User: Which surface of the Brevundimonas phage tail assembly protein does this 74-residue minibinder cover?

Target: MTKASDQAPATDTPNEAVPSTSSAEKPRSGVDKTGRPWALVTLDNPLERGGDKIVDVTVRKPKGGDLRGAKLTDLYSADVVAMSIVLPRITEPMIHRQEFMDMDGEDIAQLAGEVINFLLTKSQRREASLAE

Starting binder: QDFDELVKTNPKVRFAVRLLFPLYDQGAKIFLDPNKAAVKVFKRILSRNGIDFSDEEVAEIIEYAKEEYERRQQ

Predicted starting complex, target first:
């Protein structure tokens, strides 16, 4: 009395073994239900937080209040101090300042790139596109 | 290298180079040297604009854009 006729076997429909290569690509950017643009960052080095691993972080487009205390020129230069002020305000889940200060440079670069991209204006992008 | 020709003929390369000019104007010092951090940050920006280059290509773009920007400042 083993396995062949046990209930578990007949109801399973495990199709062909499919190599689990990569997980499905997550949505990488979008606009939330309030109209606020966002971008997804997958951390190379997940954050450890009380038994949880945080792998994916959503960065929202900063608003004026989010930028308070940081200079735009510093943000455009990916300044770590300026980013440490702004990123906790615009990340979901929130990246705490202490976690950011312990973060590997690769992940800081990814997050900073999303912030800078949100700060680039349509005019600046248009000028780059106009090849004259 | 014949990067001047590539800039003339490849719109994505031209966009990437030209996008660095307003960043330099804004004081984005990180992009004055194509080190690993600069490459990763700019590669992320380019990806968001629909452009995917290799790390090496991004580094070449940054180096070229820096030199061209400095030339224009003279």
């Amino acid at each position: 009395m083993t396995k062949a006729s046990d209930q578990a076997p007949a109801t399973d429909t495990p199709n062909e073994a499919v190599p689990s290569t990569s997980s499905a690509e997550k949505p990488r950017s979008g606009v939330d239900k309030t109209g606020r643009p966002w971008a997804l960052v997958t951390l190379d080095n997940p954050l450890e937080r009380g038994g949880d691993k945080i792998v994916d972080v959503t960065v929202r487009k900063p608003k004026g209040g989010d930028l308070r205390g940081a200079k735009l020129t510093d943000l455009y230069s990916a300044d770590v101090v300026a980013m440490s002020i702004v990123l906790p305000r615009i990340t979901e889940p929130m990246i705490h300042r202490q976690e950011f200060m312990d973060m590997d440079g690769e992940d800081i670069a990814q997050l900073a790139g999303e912030v800078i991209n949100f700060l680039l204006t349509k005019s600046q992008r248009r000028e780059a596109s106009l090849a004259e | 290298q014949d990067f001047d020709e590539l800039v003339k003929t490849n719109p994505k390369v031209r966009f990437a180079v030209r996008l660095l000019f307003p960043l330099y104007d804004q004081g984005a010092k990180i992009f004055l040297d194509p080190n690993k951090a600069a490459v990763k940050v700019f590669k992320r920006i380019l990806s968001r604009n629909g452009i995917d280059f290799s790390d090496e290509e991004v580094a070449e773009i940054i180096e070229y854009a820096k030199e061209e920007y400095e030339r224009r400042q003279q």

Reply: A mostly helical one. The binder's second helix lies against target Y76, L120 and the stretch from Q124 to A131. The following loop meets target S77, and the third helix runs along target A109 to N117. All structures and outcomes here are computed rather than measured, with binding changes reflecting how a model rates each predicted interface. Each mutant is compared with its parent, the best design so far.

User: Binder R48, in the third helix, forms a salt bridge with target E114, hydrogen-bonds to the R28 backbone and touches A39 and N117. Is R48Y a neutral change?

Reply: No, it is predicted to be very detrimental. The tyrosine keeps only target N117, and losing the charge pair and hydrogen bond is the likely cost.

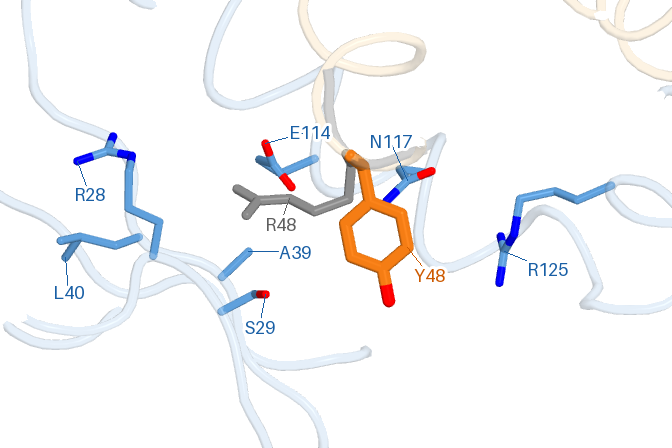
R48Y near target R28, S29, A39, E114 and N117, with the old side chain gray, the new one orange and target residues blue. Throughout, dashed lines are the polar contacts of just the one model drawn; the text counts only contacts that most of the models share.

User: On the same helix, I45 rests against target G113 and I116. Does I45L leave affinity intact?

Reply: No, predicted affinity drops. Leucine reaches target I116, N117 and L120 but leaves G113. Isoleucine branches closer to the backbone and may better fill the space over that glycine.

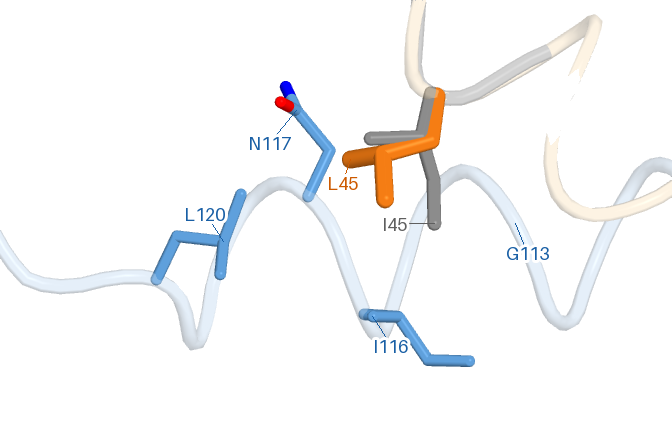
I45L with target G113, I116, N117 and L120.

User: F15, in the binder's second helix, touches target A128 and S129. Is the binder improved by F15L?

Reply: It appears not; modelled binding is about the same. Leucine retains target A128, suggesting that the aromatic ring is dispensable.

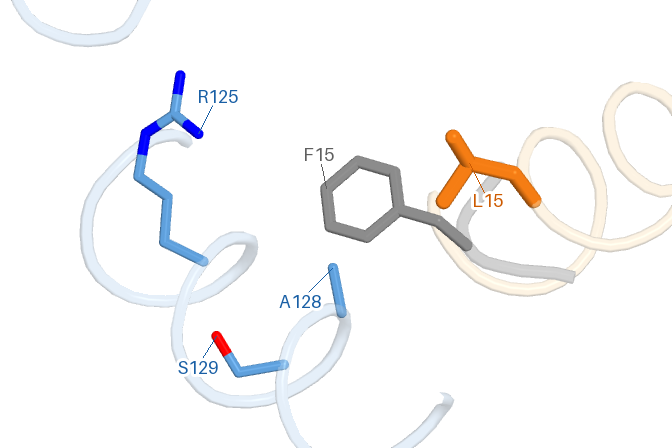
F15L with target R125, A128 and S129.

User: Further along that helix, L23 sits against target Y76 and L120. Does L23E retain, exceed or fall short of the parent's binding?

Reply: It falls far short in the prediction. Glutamate finds no stable contact and the binder shifts position, probably because a charge is poorly suited to this hydrophobic patch.

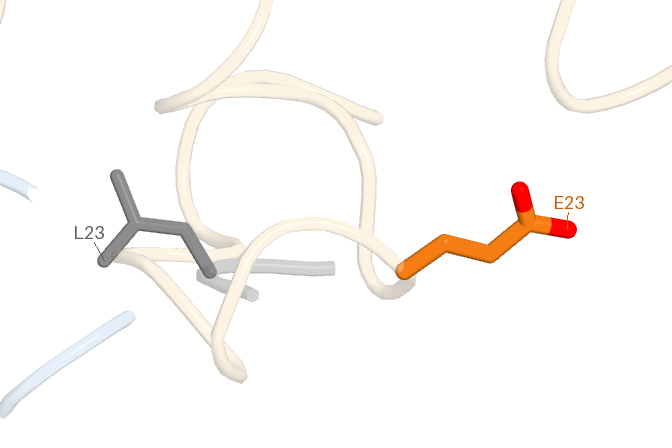
L23E, with the parent overlaid on the mutant's pose and no target residue near enough to draw.

User: Binder loop residue F31 grazes target Y76 and I116, while I45 covers target G113 and R48 pairs with target E114. Up, down or flat: binding after F31L, I45Q and R48K together?

Reply: Sharply down, as computed. The binder cannot be placed reliably, so there are no new contacts to interpret and no single change to blame.

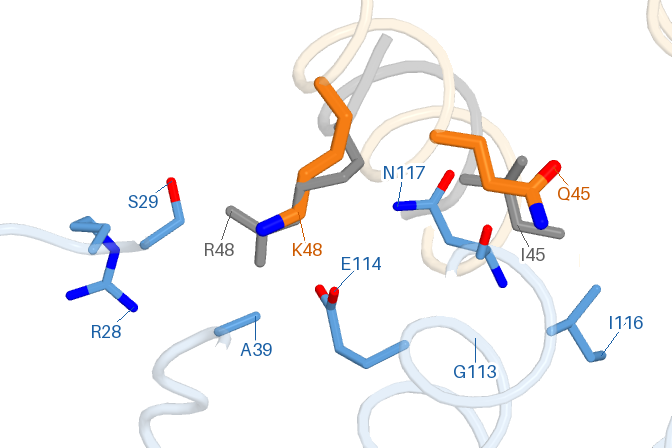
R48K and I45Q with target R28, G113, E114, I116 and N117.

User: R44, in the binder's third helix, hydrogen-bonds to target Q110, touches G113 and forms a salt bridge with E114. Is R44N neutral?

Reply: Yes, it is predicted to be neutral. Asparagine touches only target Q110, so this salt bridge seems to add little, perhaps because binder R48 already pairs with the same glutamate.

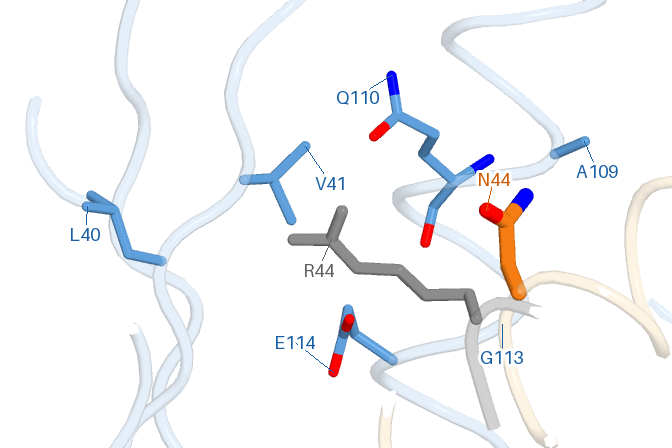
R44N with target A109, Q110, G113 and E114.

User: One turn earlier, binder V41 touches target A109. Does V41I leave affinity intact?

Reply: Predicted affinity actually increases, and this mutant becomes the parent. Isoleucine still meets target A109, and binder F31 settles against target I116, though binder I30 loses a backbone hydrogen bond to target S77. The extra methyl group plausibly tightens the fit beside a small alanine.

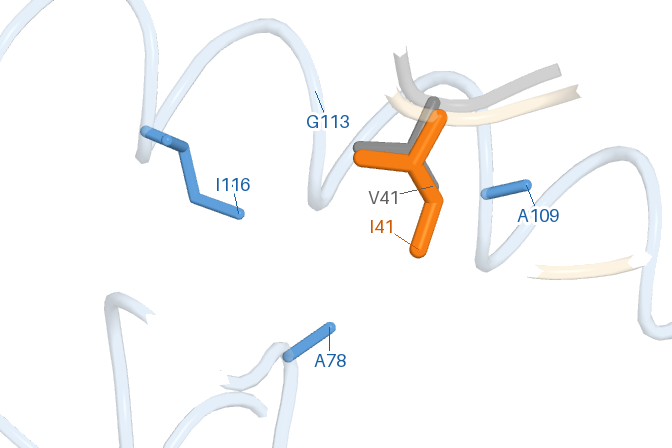
V41I with target A78, A109, G113 and I116.

User: In this parent, R48 pairs with target E114 and hydrogen-bonds to the target backbone at R28 and L40. Is the binder improved by R48F?

Reply: It appears not; modelled binding worsens greatly. The ring contacts target S29, A39 and N117, but as with tyrosine, aromatic packing apparently cannot replace arginine's polar interactions.

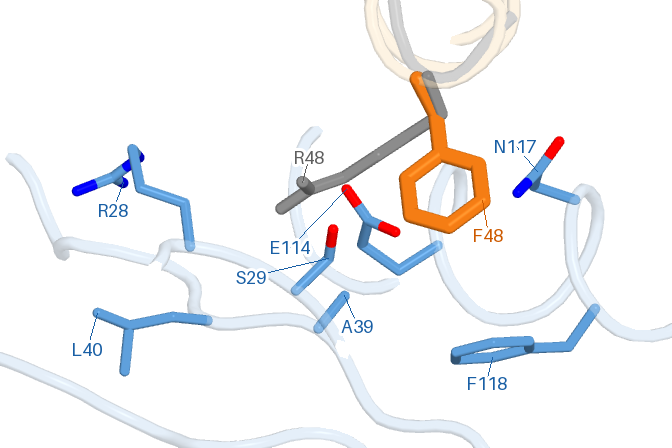
R48F with target R28, S29, A39, L40, E114 and N117.

User: In the binder's second helix, R18 touches target A128, and L19 touches target L120, R125 and A128. Binder I45 now meets target G113, I116 and N117. How does the R18M, L19N, I45V mutant compare with the parent?

Reply: Its predicted binding falls far short. Binder M18 and N19 only brush the target, while V45 keeps target G113 and I116. Looser packing along the second helix may be responsible, though the three effects cannot be separated.

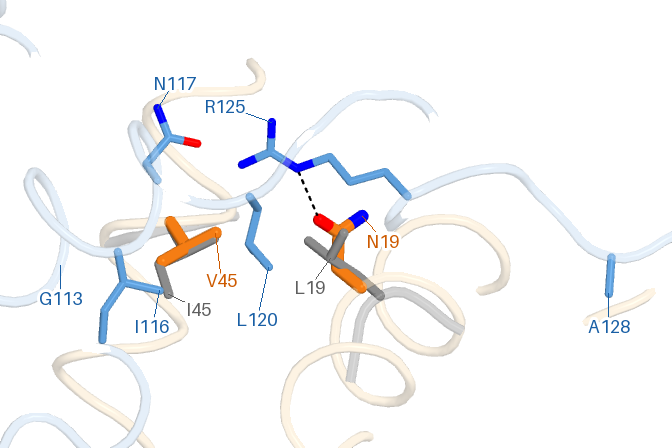
I45V and L19N with target G113, I116, N117, L120, R125 and A128.

User: With I41 in place, binder I45 spans target G113, I116 and N117. Up, down or flat after I45L on this parent?

Reply: Far down, by prediction. Leucine holds target I116 and N117 but again loses G113, which suggests that shape matters here as well as hydrophobicity.

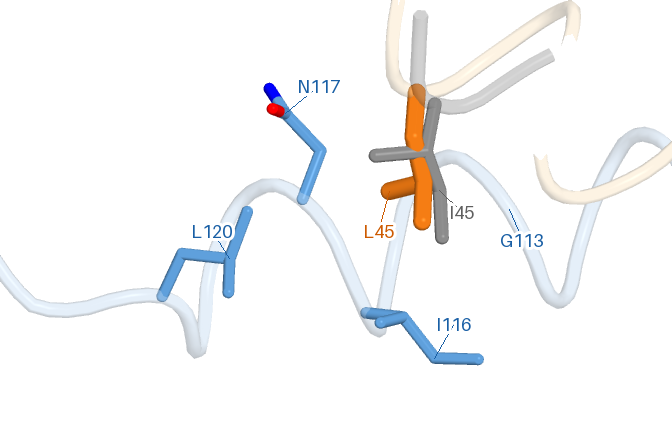
I45L beside target G113, I116, N117 and L120.

User: Is I45K, at that same site over target G113 and I116, a neutral change?

Reply: No, it is expected to be highly detrimental, and no reliable binding arrangement emerges. Burying lysine's charge between the helices is probably too costly.

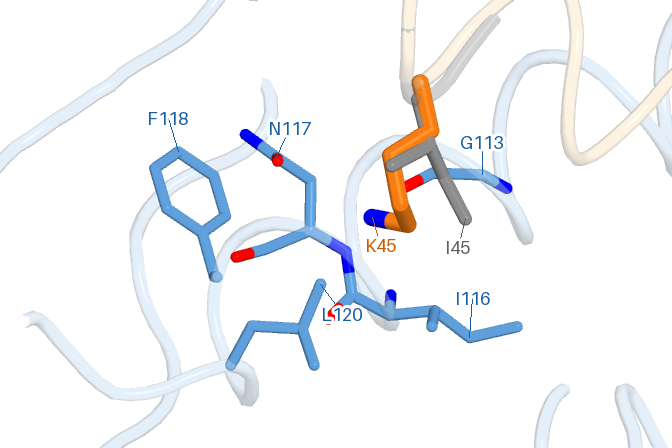
I45K overlaid on the parent's pose, with target G113, I116, N117, F118 and L120.

User: Binder F15 still lies against target A128 and S129. Does F15Y leave affinity intact?

Reply: Yes, predicted affinity is intact. Tyrosine keeps both contacts and its hydroxyl seems to add nothing, so the parent keeps F15.

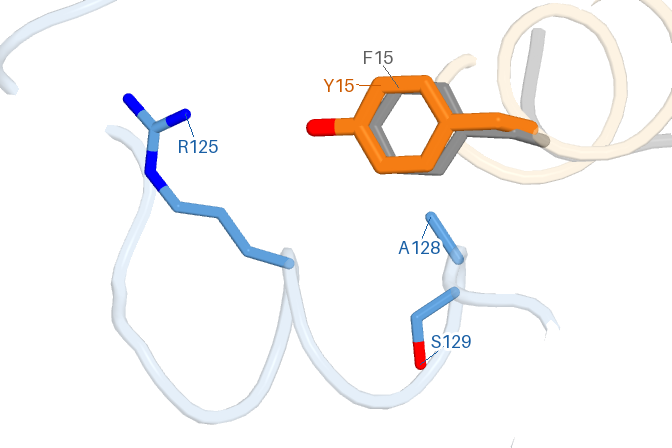
F15Y with target R125, A128 and S129.

User: Binder R44 now hydrogen-bonds to target Q110 and the L40 backbone, covers G113 and pairs with E114. Is the binder improved by R44Y?

Reply: It appears so in the prediction, and R44Y joins V41I in the parent. Tyrosine lies across target Q110, G113 and E114 and hydrogen-bonds to E114. A flat ring may cover the helix surface exposed by glycine better than arginine or asparagine does.

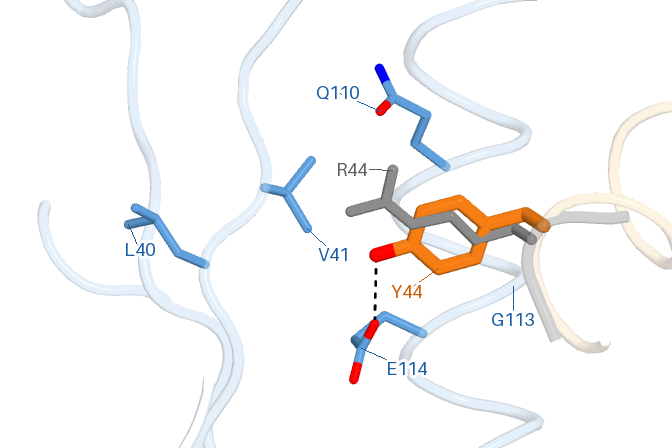
R44Y with target L40, V41, Q110, G113 and E114.

User: Binder L23 touches target Y76 and L120, binder loop residue A28 touches that same tyrosine, and binder R48 pairs with target E114. Does combining L23K, A28V and R48K retain, exceed or fall short of the parent's binding?

Reply: It is predicted to fall far short. The binder shifts, and its K23 and V28 make no lasting contact. K48 preserves the salt bridge, so the likelier cause is disruption around target Y76, although no change is isolated.

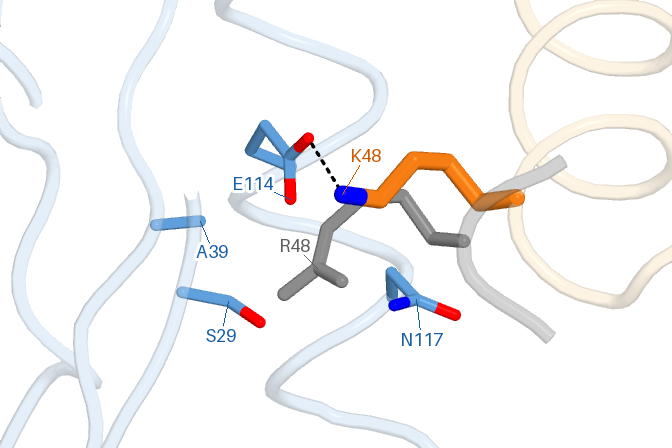
R48K with target S29, A39, E114 and N117.

User: I30, in the binder's loop, rests on target S77. Up, down or flat after I30L?

Reply: Flat, as modelled, so it is not carried forward. Leucine also meets target S77, suggesting that branching matters little here.

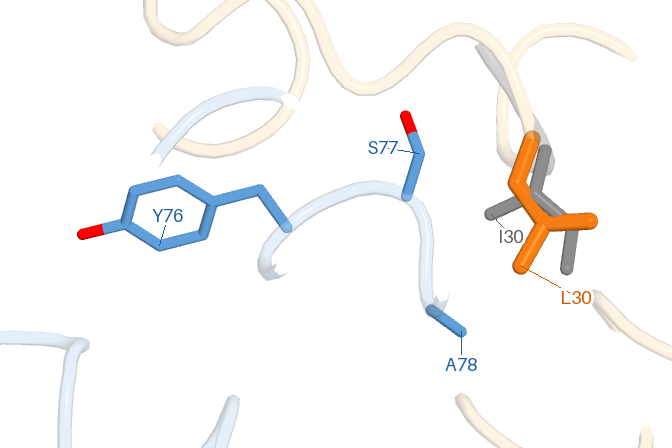
I30L with target Y76, S77 and A78.

User: Binder Q26 ends the second helix, touching target Y76 and making a backbone hydrogen bond to T73. Binder A37 and E67, in the third and fourth helices, have no stable target contacts. Are Q26E, A37L and E67K together neutral?

Reply: No, they are predicted to be very detrimental. Binder E26 loses its contacts, K67 makes none, and F31 leaves target I116. L37 newly meets target G105, I108 and A109, so its bulk might prop the interface open, but its own effect is unknown.

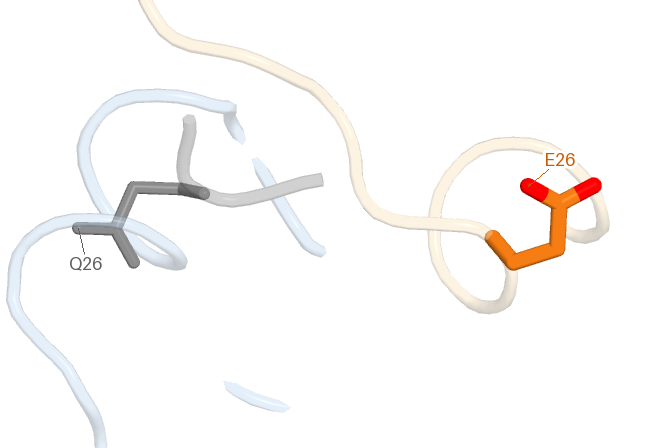
Q26E, with the parent overlaid on the mutant's pose and no target residue within drawing range.

User: In the binder's loop, A28 touches target Y76 and F31 touches target I116. N49, in its third helix, hydrogen-bonds to target N117. Do A28E, F31Q and N49K leave affinity intact?

Reply: No, computed affinity drops steeply. K49 keeps the hydrogen bond and reaches target A128, but both loop residues disengage and the binder moves. Making two hydrophobic contacts polar is a plausible cause, though N49K could contribute.

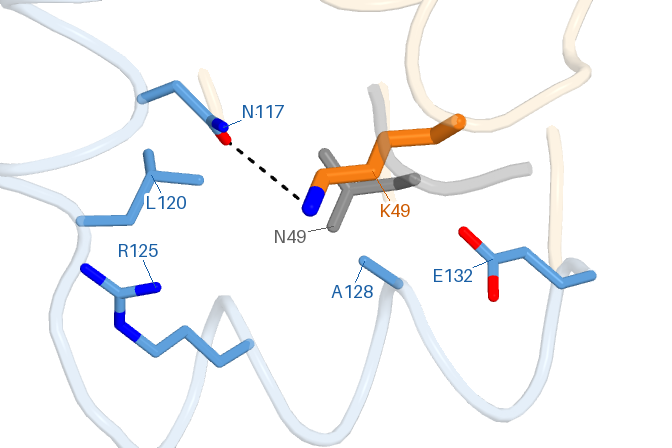
N49K with target N117, L120, R125, A128 and E132.

User: Binder Q26 contacts target T73 and Y76, while I51, in a binder loop, and D55, in its fourth helix, have no regular target partner. Is the binder improved by Q26E, I51V and D55E?

Reply: It appears so; predicted binding improves, making this the parent. E26 keeps both contacts, and V51 and E55 gain none. Binder R14 adds a hydrogen bond to the target L130 backbone, but it also does so in the neutral I30L mutant. The contacts do not explain the gain, and no one change can be credited.

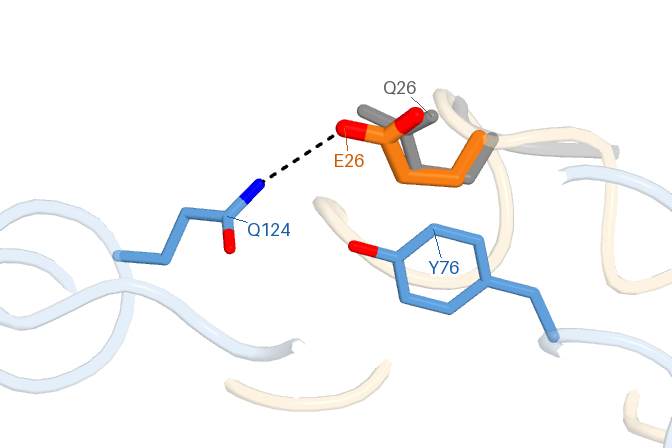
Q26E with target Y76 and Q124.

User: Which design is best overall, and what does this target want from a binder?

Reply: The best carries Q26E, V41I, R44Y, I51V and D55E. Its interface is confidently modelled, and it is predicted to bind far better than the starting design.

Final binder: QDFDELVKTNPKVRFAVRLLFPLYDEGAKIFLDPNKAAVKIFKYILSRNGVDFSEEEVAEIIEYAKEEYERRQQ

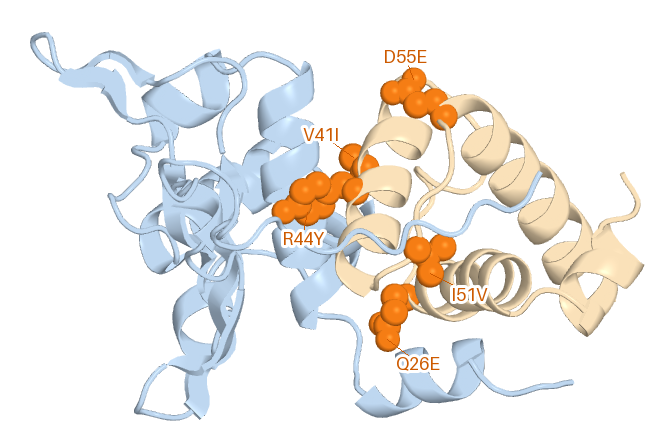
The final complex, with the target pale blue, the binder pale orange and side chains that differ from the start as orange spheres.

The predictions favor a closely fitted third helix: isoleucine at binder position 41 against target A109, tyrosine at 44 across target Q110, G113 and E114, isoleucine at 45 over target G113 and I116, and arginine at 48 paired with target E114. They also favor leucine at binder position 23 against target Y76 and L120. Nonpolar residues at binder positions 19, 28 and 31 look useful too, though that evidence comes only from combined changes.

Binder positions 15 and 30 tolerate the similar side chains tried, and glutamate at 26 appears in both a better and a much worse mutant, so its value is unsettled. The predictions argue against a charge at binder position 23, lysine or even leucine at 45, and an aromatic ring in place of the arginine at 48.